Biochemist: A histidine on one of the target's helices faces both the framework and the CDR3 loop of our nanobody. The target is a prefoldin subunit from Theileria: MTSVDAMKATMKRLEKERVTLLGQMEDVSQDSSEHRLVLKNLSKLPSDRKCYRIIGGVAVERTVEEVMPSLASHADMLDQLREKLKGHLDTLNTEINKLGESLQNTIKQQQSSN

The starting nanobody, numbered sequentially along its chain, is: EVQLQASGGGFVQPGGSLRLSCAASGYISSRLLIGWFRQAPGKEREFVSAIIWSGPVVTYYADSVKGRFTISRDNSKNTVYLQMNSLRAEDTATYYCAPARGFGRVSLGGEYDYWGQGTQVTVSS

Folding the sequences together gives this model.
Amino acid sequence: MTSVDAMKATMKRLEKERVTLLGQMEDVSQDSSEHRLVLKNLSKLPSDRKCYRIIGGVAVERTVEEVMPSLASHADMLDQLREKLKGHLDTLNTEINKLGESLQNTIKQQQSSN
Amino acid sequence: EVQLQASGGGFVQPGGSLRLSCAASGYISSRLLIGWFRQAPGKEREFVSAIIWSGPVVTYYADSVKGRFTISRDNSKNTVYLQMNSLRAEDTATYYCAPARGFGRVSLGGEYDYWGQGTQVTVSS
């Protein structure tokens, strides 16, 4: 296996990881947006409006004011997770760019040597 | 669809350790995000930790457990673990593992979230 072949194999792996990471970020962003929309709609209802949640297979009666903090906390968690995924994506993009430059330089050196 | 089953709870003294397991079966998406949640008596469920199933190891911890709990995965065994160290009485709860996406939707008389059976962790002298 040549140095070029090894770099090409690594690049293919990194690009696959990038596709997966982008999908994960899209999923988390969509889920956060859906939670935020629910919170907005709930804020328009009377705070004592009845809601139902299933906890351990049992329907538990709640009010709007009782469930909103839990939903807000979950949306905040999703936003923080998205930021961590973005940091990983930035690092991965930098790695891909650096490897691409090294690959091109190595190809040019091999062509010059021959 | 994925099916997740929590296990490994027990009774432990303060300062002790436990390791919980979350076994995954069925269809396991490469984009799956698995979360640990807990519910103490009389309280709403709260988020503990999350991990992405595949790709880079990306994790999240609630502030109350940072530095004491570690989430990890073993994809060859289709299992996620929660290592709980330096346990406190406040950690006593039923612990659940579930997909961390889509959790917590409120229904005004319709669909509800269901997390299946949890595993009890009791920290007491």
């Amino acid at each position: 296996m040549t140095s070029v072949d090894a770099m090409k194999a690594t690049m293919k792996r990194l690009e696959k990881e990038r596709v997966t990471l982008l999908g994960q970020m899209e999923d988390v962003s969509q889920d956060s947006s859906e939670h935020r929309l629910v919170l907005k709609n709930l804020s328009k209802l009377p705070s004592d409006r009845k809601c139902y949640r299933i906890i351990g297979g049992v329907a538990v009666e709640r009010t709007v004011e009782e469930v909103m903090p839990s939903l807000a906390s979950h949306a905040d968690m999703l936003d923080q997770l998205r930021e961590k995924l973005k940091g990983h994506l930035d690092t991965l993009n930098t790695e891909i760019n650096k490897l691409g430059e090294s690959l091109q330089n190595t190809i040019k050196q091999q062509q010059s040597s021959n | 669809e994925v099916q997740l089953q929590a296990s490994g709870g027990g009774f432990v003294q303060p300062g002790g350790s436990l390791r919980l397991s979350c076994a995954a079966s069925g269809y396991i998406s490469s984009r799956l995000l698995i979360g640990w949640f807990r519910q103490a008596p009389g309280k709403e469920r709260e988020f503990v930790s999350a991990i992405i199933w595949s790709g880079p190891v990306v994790t999240y911890y609630a502030d109350s457990v940072k530095g004491r709990f570690t989430i990890s995965r073993d994809n060859s065994k289709n299992t996620v673990y929660l290592q709980m160290n330096s346990l406190r009485a406040e950690d006593t709860a039923t612990y659940y593992c579930a997909p961390a996406r889509g959790f917590g939707r409120v229904s005004l008389g319709g669909e509800y979230d269901y997390w299946g059976q949890g595993t009890q962790v009791t920290v007491s002298s």

Structural biologist: That is the target's His74, in a site made of helices and short strands. Every structure and binding outcome here is computed, not measured.

Biochemist: Would taking Y112L, in CDR3, improve our hit?

Structural biologist: No, it is a predicted setback. Tyr112 rests against the target's Arg53 and Ile54, and with leucine no reliable pose emerges. Leucine may be too short to cover that strand.

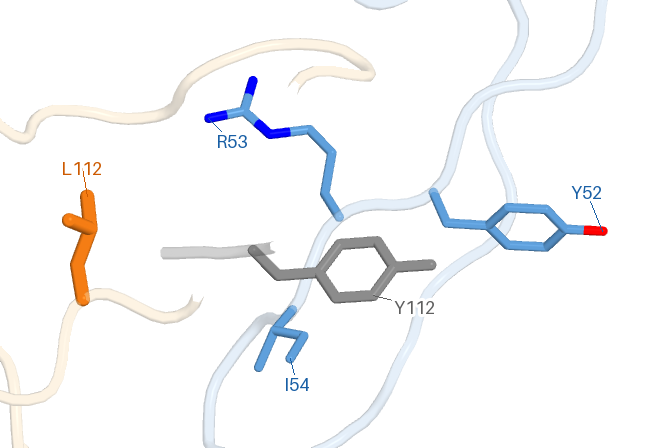
Y112L, overlaid on the earlier pose near Tyr52, Arg53 and Ile54, with the old side chain gray, the new one orange and target residues blue. Dashes in these pictures mark polar contacts in a single prediction; the text counts only contacts that most of the models share.

Biochemist: Is G102S, also in CDR3, expected to enhance or reduce affinity?

Structural biologist: Neither. Glycine's backbone hydrogen bond to the target's Asp31 goes, and serine finds no lasting partner, so that bond seems dispensable. We keep glycine.

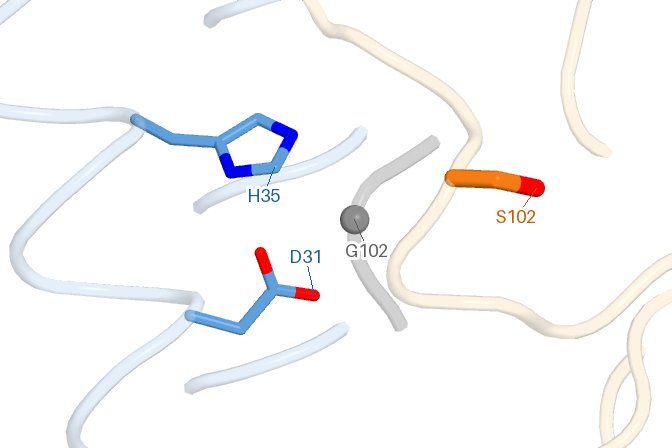
G102S beside the target's Asp31 and His35.

Biochemist: Does R31I, in CDR1, weaken the hold?

Structural biologist: Yes, the predicted hold is reduced, and the pose becomes uncertain. Arg31 lies against the target's Gly23 and Gln24, hydrogen-bonds to the Gly23 backbone and forms a salt bridge with Asp27. Isoleucine's side chain can supply neither polar interaction.

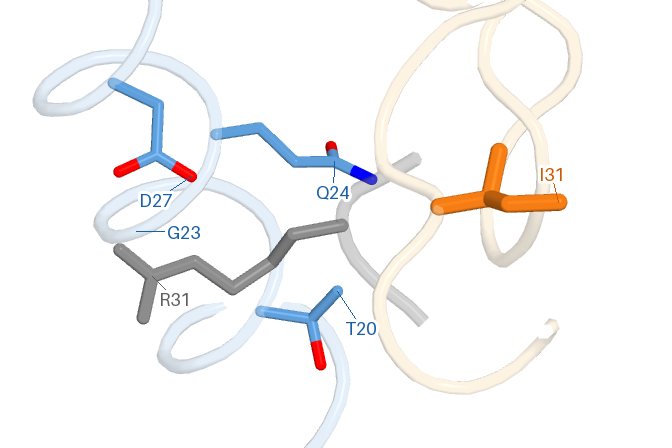
R31I, overlaid on the earlier pose near the target's Gly23, Gln24 and Asp27.

Biochemist: Would switching to I52F, in CDR2, help?

Structural biologist: Yes, a predicted improvement, and we carry it forward. Phenylalanine meets the same target residues, Gln24 and Leu85. Our Arg31 leaves Gln24, but Pro56, Val58 and Tyr60 gain the target's Leu21, Lys84 and Leu81, respectively. The ring may seat its neighbours better.

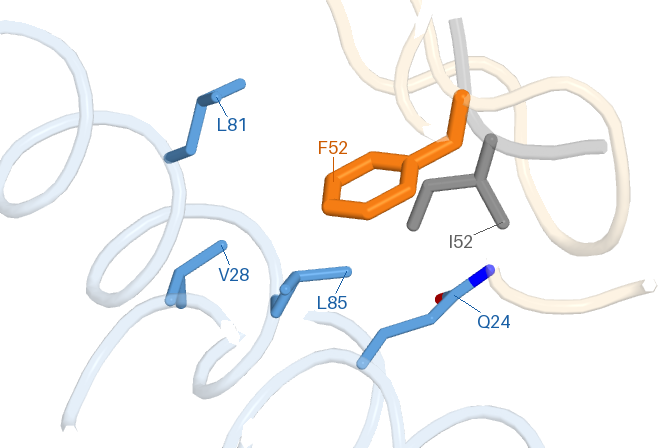
I52F among the target's Gln24, Val28, Leu81 and Leu85.

Biochemist: What should V106I, in CDR3, do to affinity?

Structural biologist: Little change is expected, so valine stays. It sits against the target's Leu71, whereas isoleucine only grazes Arg53. A new salt bridge from our Arg105 to the target's Glu34 may compensate.

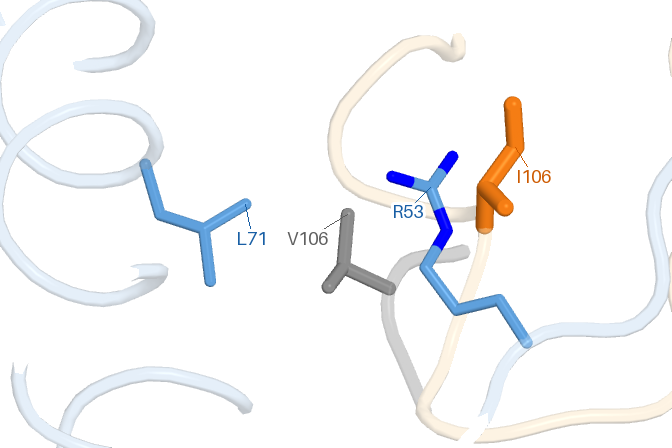
V106I near the target's Arg53 and Leu71.

Biochemist: Does R31S+G104F+L108G, across CDR1 and CDR3, loosen the grip?

Structural biologist: Yes, the modelled grip is weaker, and the pose moves. Ser31 touches the target's Gln24 and hydrogen-bonds to Asp27, but loses the salt bridge and Gly23. Phe104 finds no stable partner, Gly108 gives up the target's Leu45, and our Gly102 loses its hydrogen bond. No single mutation can be blamed.

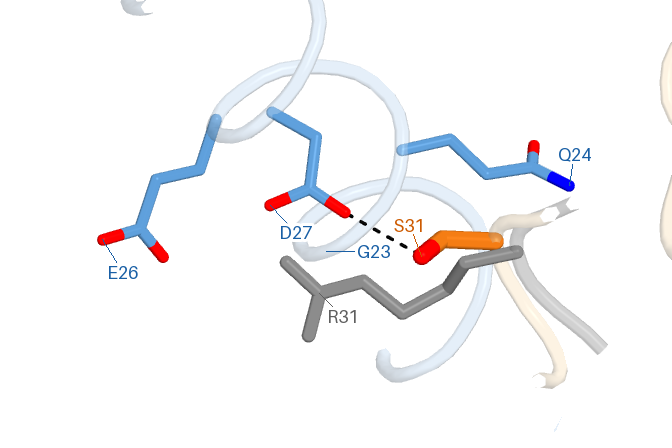
R31S near the target's Gly23, Gln24, Glu26 and Asp27.

Biochemist: Would F52S+F103Y+G109N, in CDR2 and CDR3, beat the best design so far?

Structural biologist: Yes, it is predicted to, and we keep all three. In a shifted pose, Tyr103 lies against the target's His74, where phenylalanine no longer had a steady contact. Ser52 only brushes Gln24, and Asn109 makes no lasting contact. Our Ser30 and Leu33 gain the target's Gln24, and Ala50 gains Leu81, while Pro56, Thr59 and Tyr60 each lose a contact. The smaller serine may permit this reseating, but the credit belongs to the set.

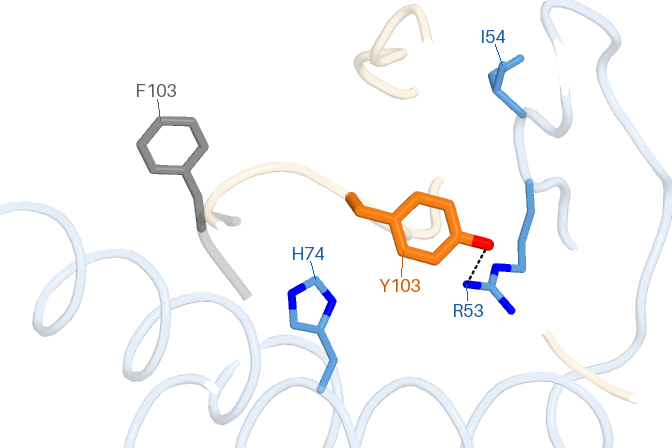
F103Y near the target's Arg53, Ile54 and His74, with the old binder overlaid on the new pose.

Biochemist: Is V106E likely to raise or lower affinity?

Structural biologist: It is expected to lower it sharply. Glutamate leaves the target's Leu71 and just skims its Tyr52. The pose moves, our Leu108 takes over Leu71, and Ala50 loses Leu81. With isoleucine tolerated earlier, charge is probably the trouble beside this hydrophobic patch.

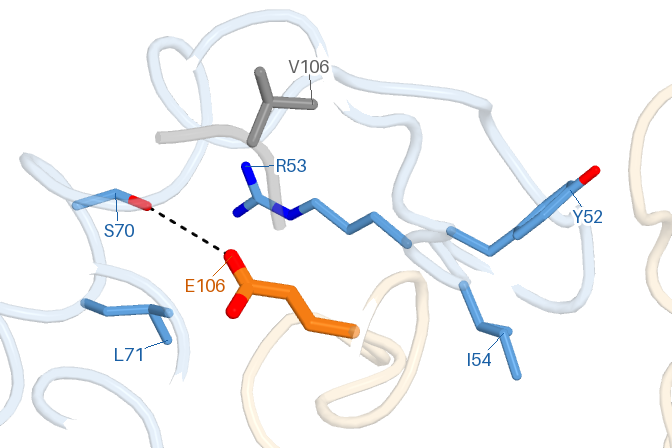
V106E near the target's Tyr52, Arg53 and Leu71, with the old binder overlaid on the new pose.

Biochemist: Does T59Y+R105T+L108E, in CDR2 and CDR3, weaken the hold?

Structural biologist: Yes, the predicted hold is greatly reduced. The old residues only graze the target's Lys84, Glu34 and Cys51, respectively, and the new ones settle on nothing. Such small contact losses don't explain the drop.

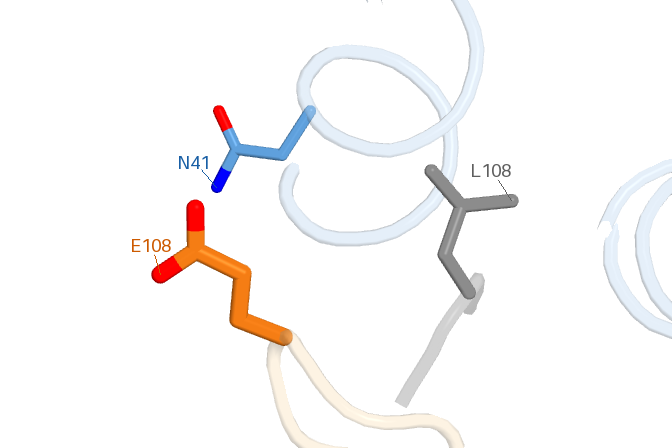
L108E near the target's Asn41, with the old binder overlaid on the new pose.

Biochemist: Would adopting S107Y, in CDR3, improve things?

Structural biologist: No, it is a large predicted setback, with no trustworthy pose. Ser107 has no steady target contact by now, so perhaps the bulky ring disturbs the loop's shape.

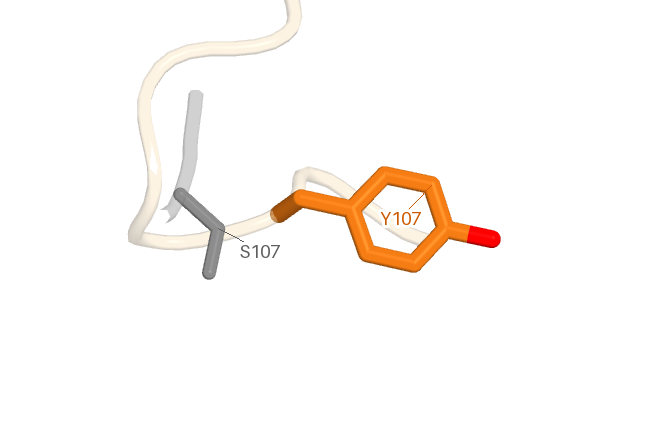
S107Y, with no target residue close enough to show.

Biochemist: Should V58I, in CDR2, enhance or reduce affinity?

Structural biologist: Neither is expected, and valine stays. Isoleucine keeps the target's Leu85 and His88 and trades Lys84 for Leu21, while our Asp113 gains the target's Arg53 and Ile54. Either branched hydrophobic residue seems to fit.

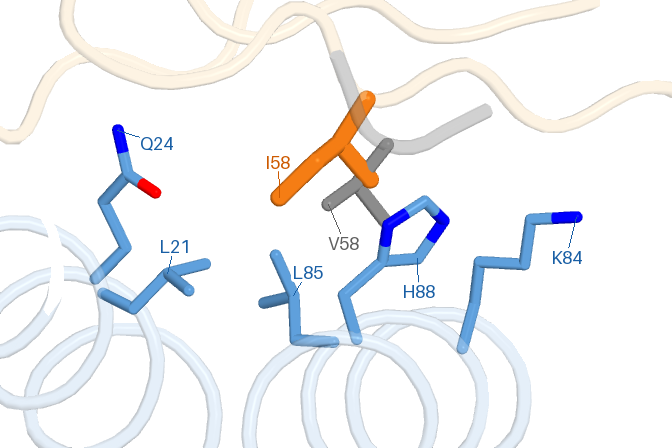
V58I among the target's Leu21, Lys84, Leu85 and His88.

Biochemist: Does V57Q, next door, loosen the hold?

Structural biologist: No, the modelled hold is about the same. Both residues merely brush the target's His88, suggesting a peripheral position. We leave it as valine.

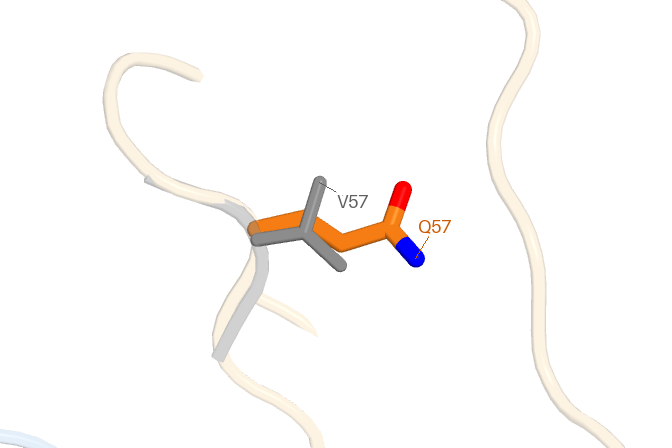
V57Q, with no target residue near enough to draw.

Biochemist: Would Y112F give us a better hit?

Structural biologist: No, a major predicted setback, without a dependable pose. Tyr112 only lightly touches the target's Ile54 here. Since leucine also fares badly, the hydroxyl may matter beyond size, though no contact shows why.

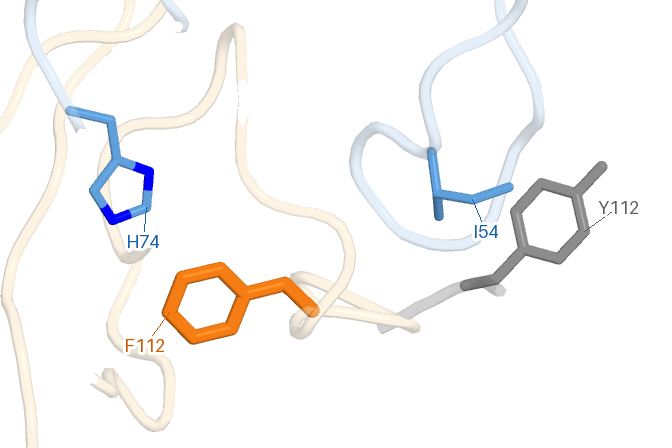
Y112F, overlaid on the earlier pose near the target's Ile54 and His74.

Biochemist: Is G104F alone expected to enhance or reduce affinity?

Structural biologist: It is expected to enhance it, and we carry it forward. Glycine has no steady contact, whereas the ring covers the target's Leu71, plausibly burying hydrophobic surface. Our Leu33, Arg101 and Asp113 gain the target's Val28, His35 and Arg53, respectively, though Tyr60 loses its hydrogen bond to Gln80. Earlier, with other mutations and a different parent, this ring found no partner, so context appears to matter.

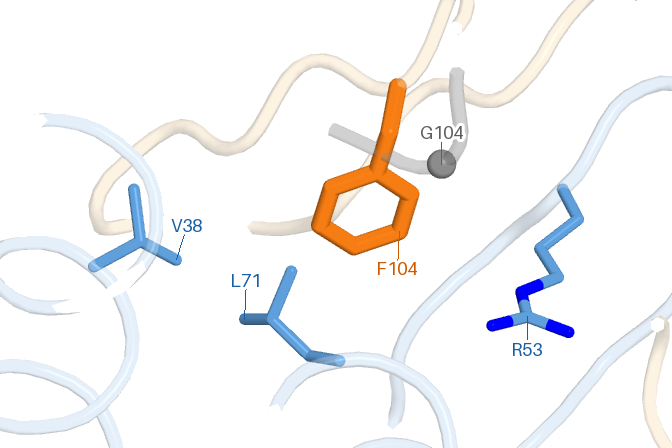
G104F near the target's Val38, Arg53 and Leu71.

Biochemist: Does R101Q, in CDR3, weaken the grip?

Structural biologist: Yes, the predicted grip is reduced. Arg101 lies against the target's Asp31, and its backbone hydrogen-bonds to His35. Glutamine moves to Asp27 and Val28. Our Gly102 and Phe104 gain contacts, but Leu33 loses the target's Val28, Tyr114 loses Ile54, and Glu44 loses a salt bridge to Arg53. A positive charge probably suits this acidic stretch better.

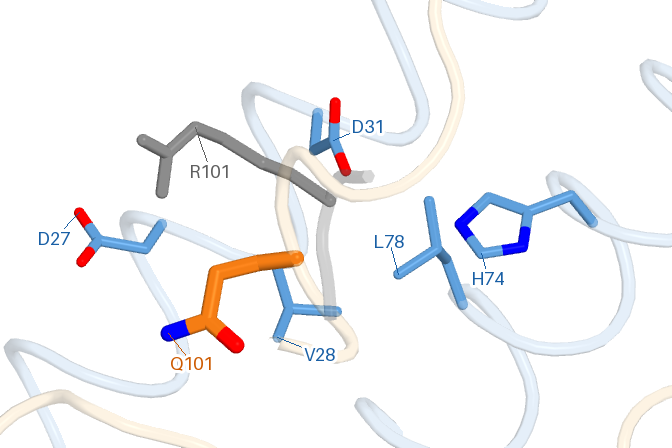
R101Q near the target's Asp27, Val28 and Asp31.

Biochemist: Would R31D+L33I+Y114T, in CDR1 and CDR3, improve on the best design so far?

Structural biologist: No, it is a severe predicted setback. Our Asp31 loses arginine's salt bridges to the target's Glu26 and Asp27, and puts a like charge near Asp27. Ile33 misses the target's Val28, Thr114 lets go of Ile54, and other contacts fall away. Repulsion is a plausible contributor, but it isn't isolated.

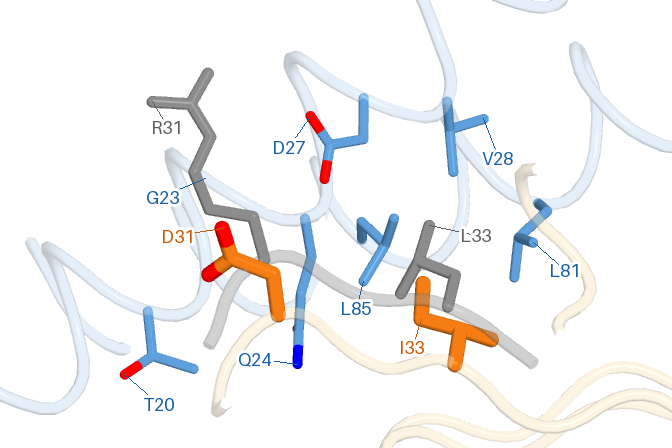
R31D+L33I near the target's Gly23, Asp27, Val28, Leu81 and Leu85.

Biochemist: Which design comes out on top?

Structural biologist: The one with I52S+F103Y+G104F+G109N, predicted with a confident interface to bind far better than the start: EVQLQASGGGFVQPGGSLRLSCAASGYISSRLLIGWFRQAPGKEREFVSAISWSGPVVTYYADSVKGRFTISRDNSKNTVYLQMNSLRAEDTATYYCAPARGYFRVSLNGEYDYWGQGTQVTVSS

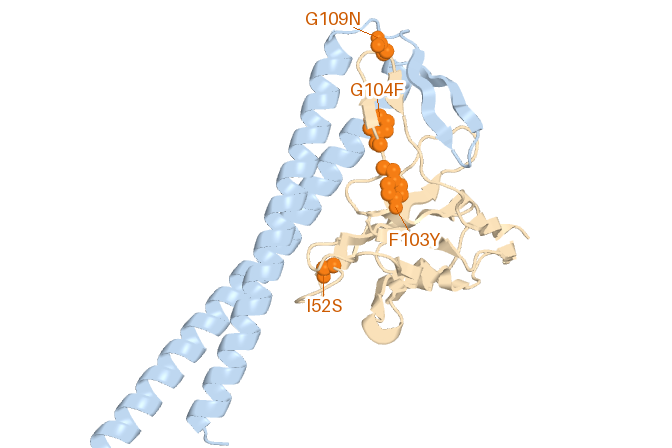
The final complex, with the target pale blue, the binder pale orange and side chains differing from the start as orange spheres.

Biochemist: So what does this target want?

Structural biologist: The predictions favor arginines at binder positions 31 and 101, facing the target's acidic Glu26, Asp27 and Asp31. They favor hydrophobic side chains on its helices: our Leu33 against Val28, Leu81 and Leu85, valine or isoleucine at 58 against Leu85 and His88, and Phe104 over Leu71. Our framework Phe37, Phe47 and Tyr60 cover the target's Met77, with Phe37 also on His74.

At the target's strands, our Glu44 and Asp113 pair with Arg53, while Tyr112 and Tyr114 rest on Ile54. Binder position 52 can be large or small, depending on context, and 57 and 102 tolerate the polar residues tried. The predictions argue against removing either arginine, replacing Tyr112, or placing a negative charge at 106 or a bulky ring at 107.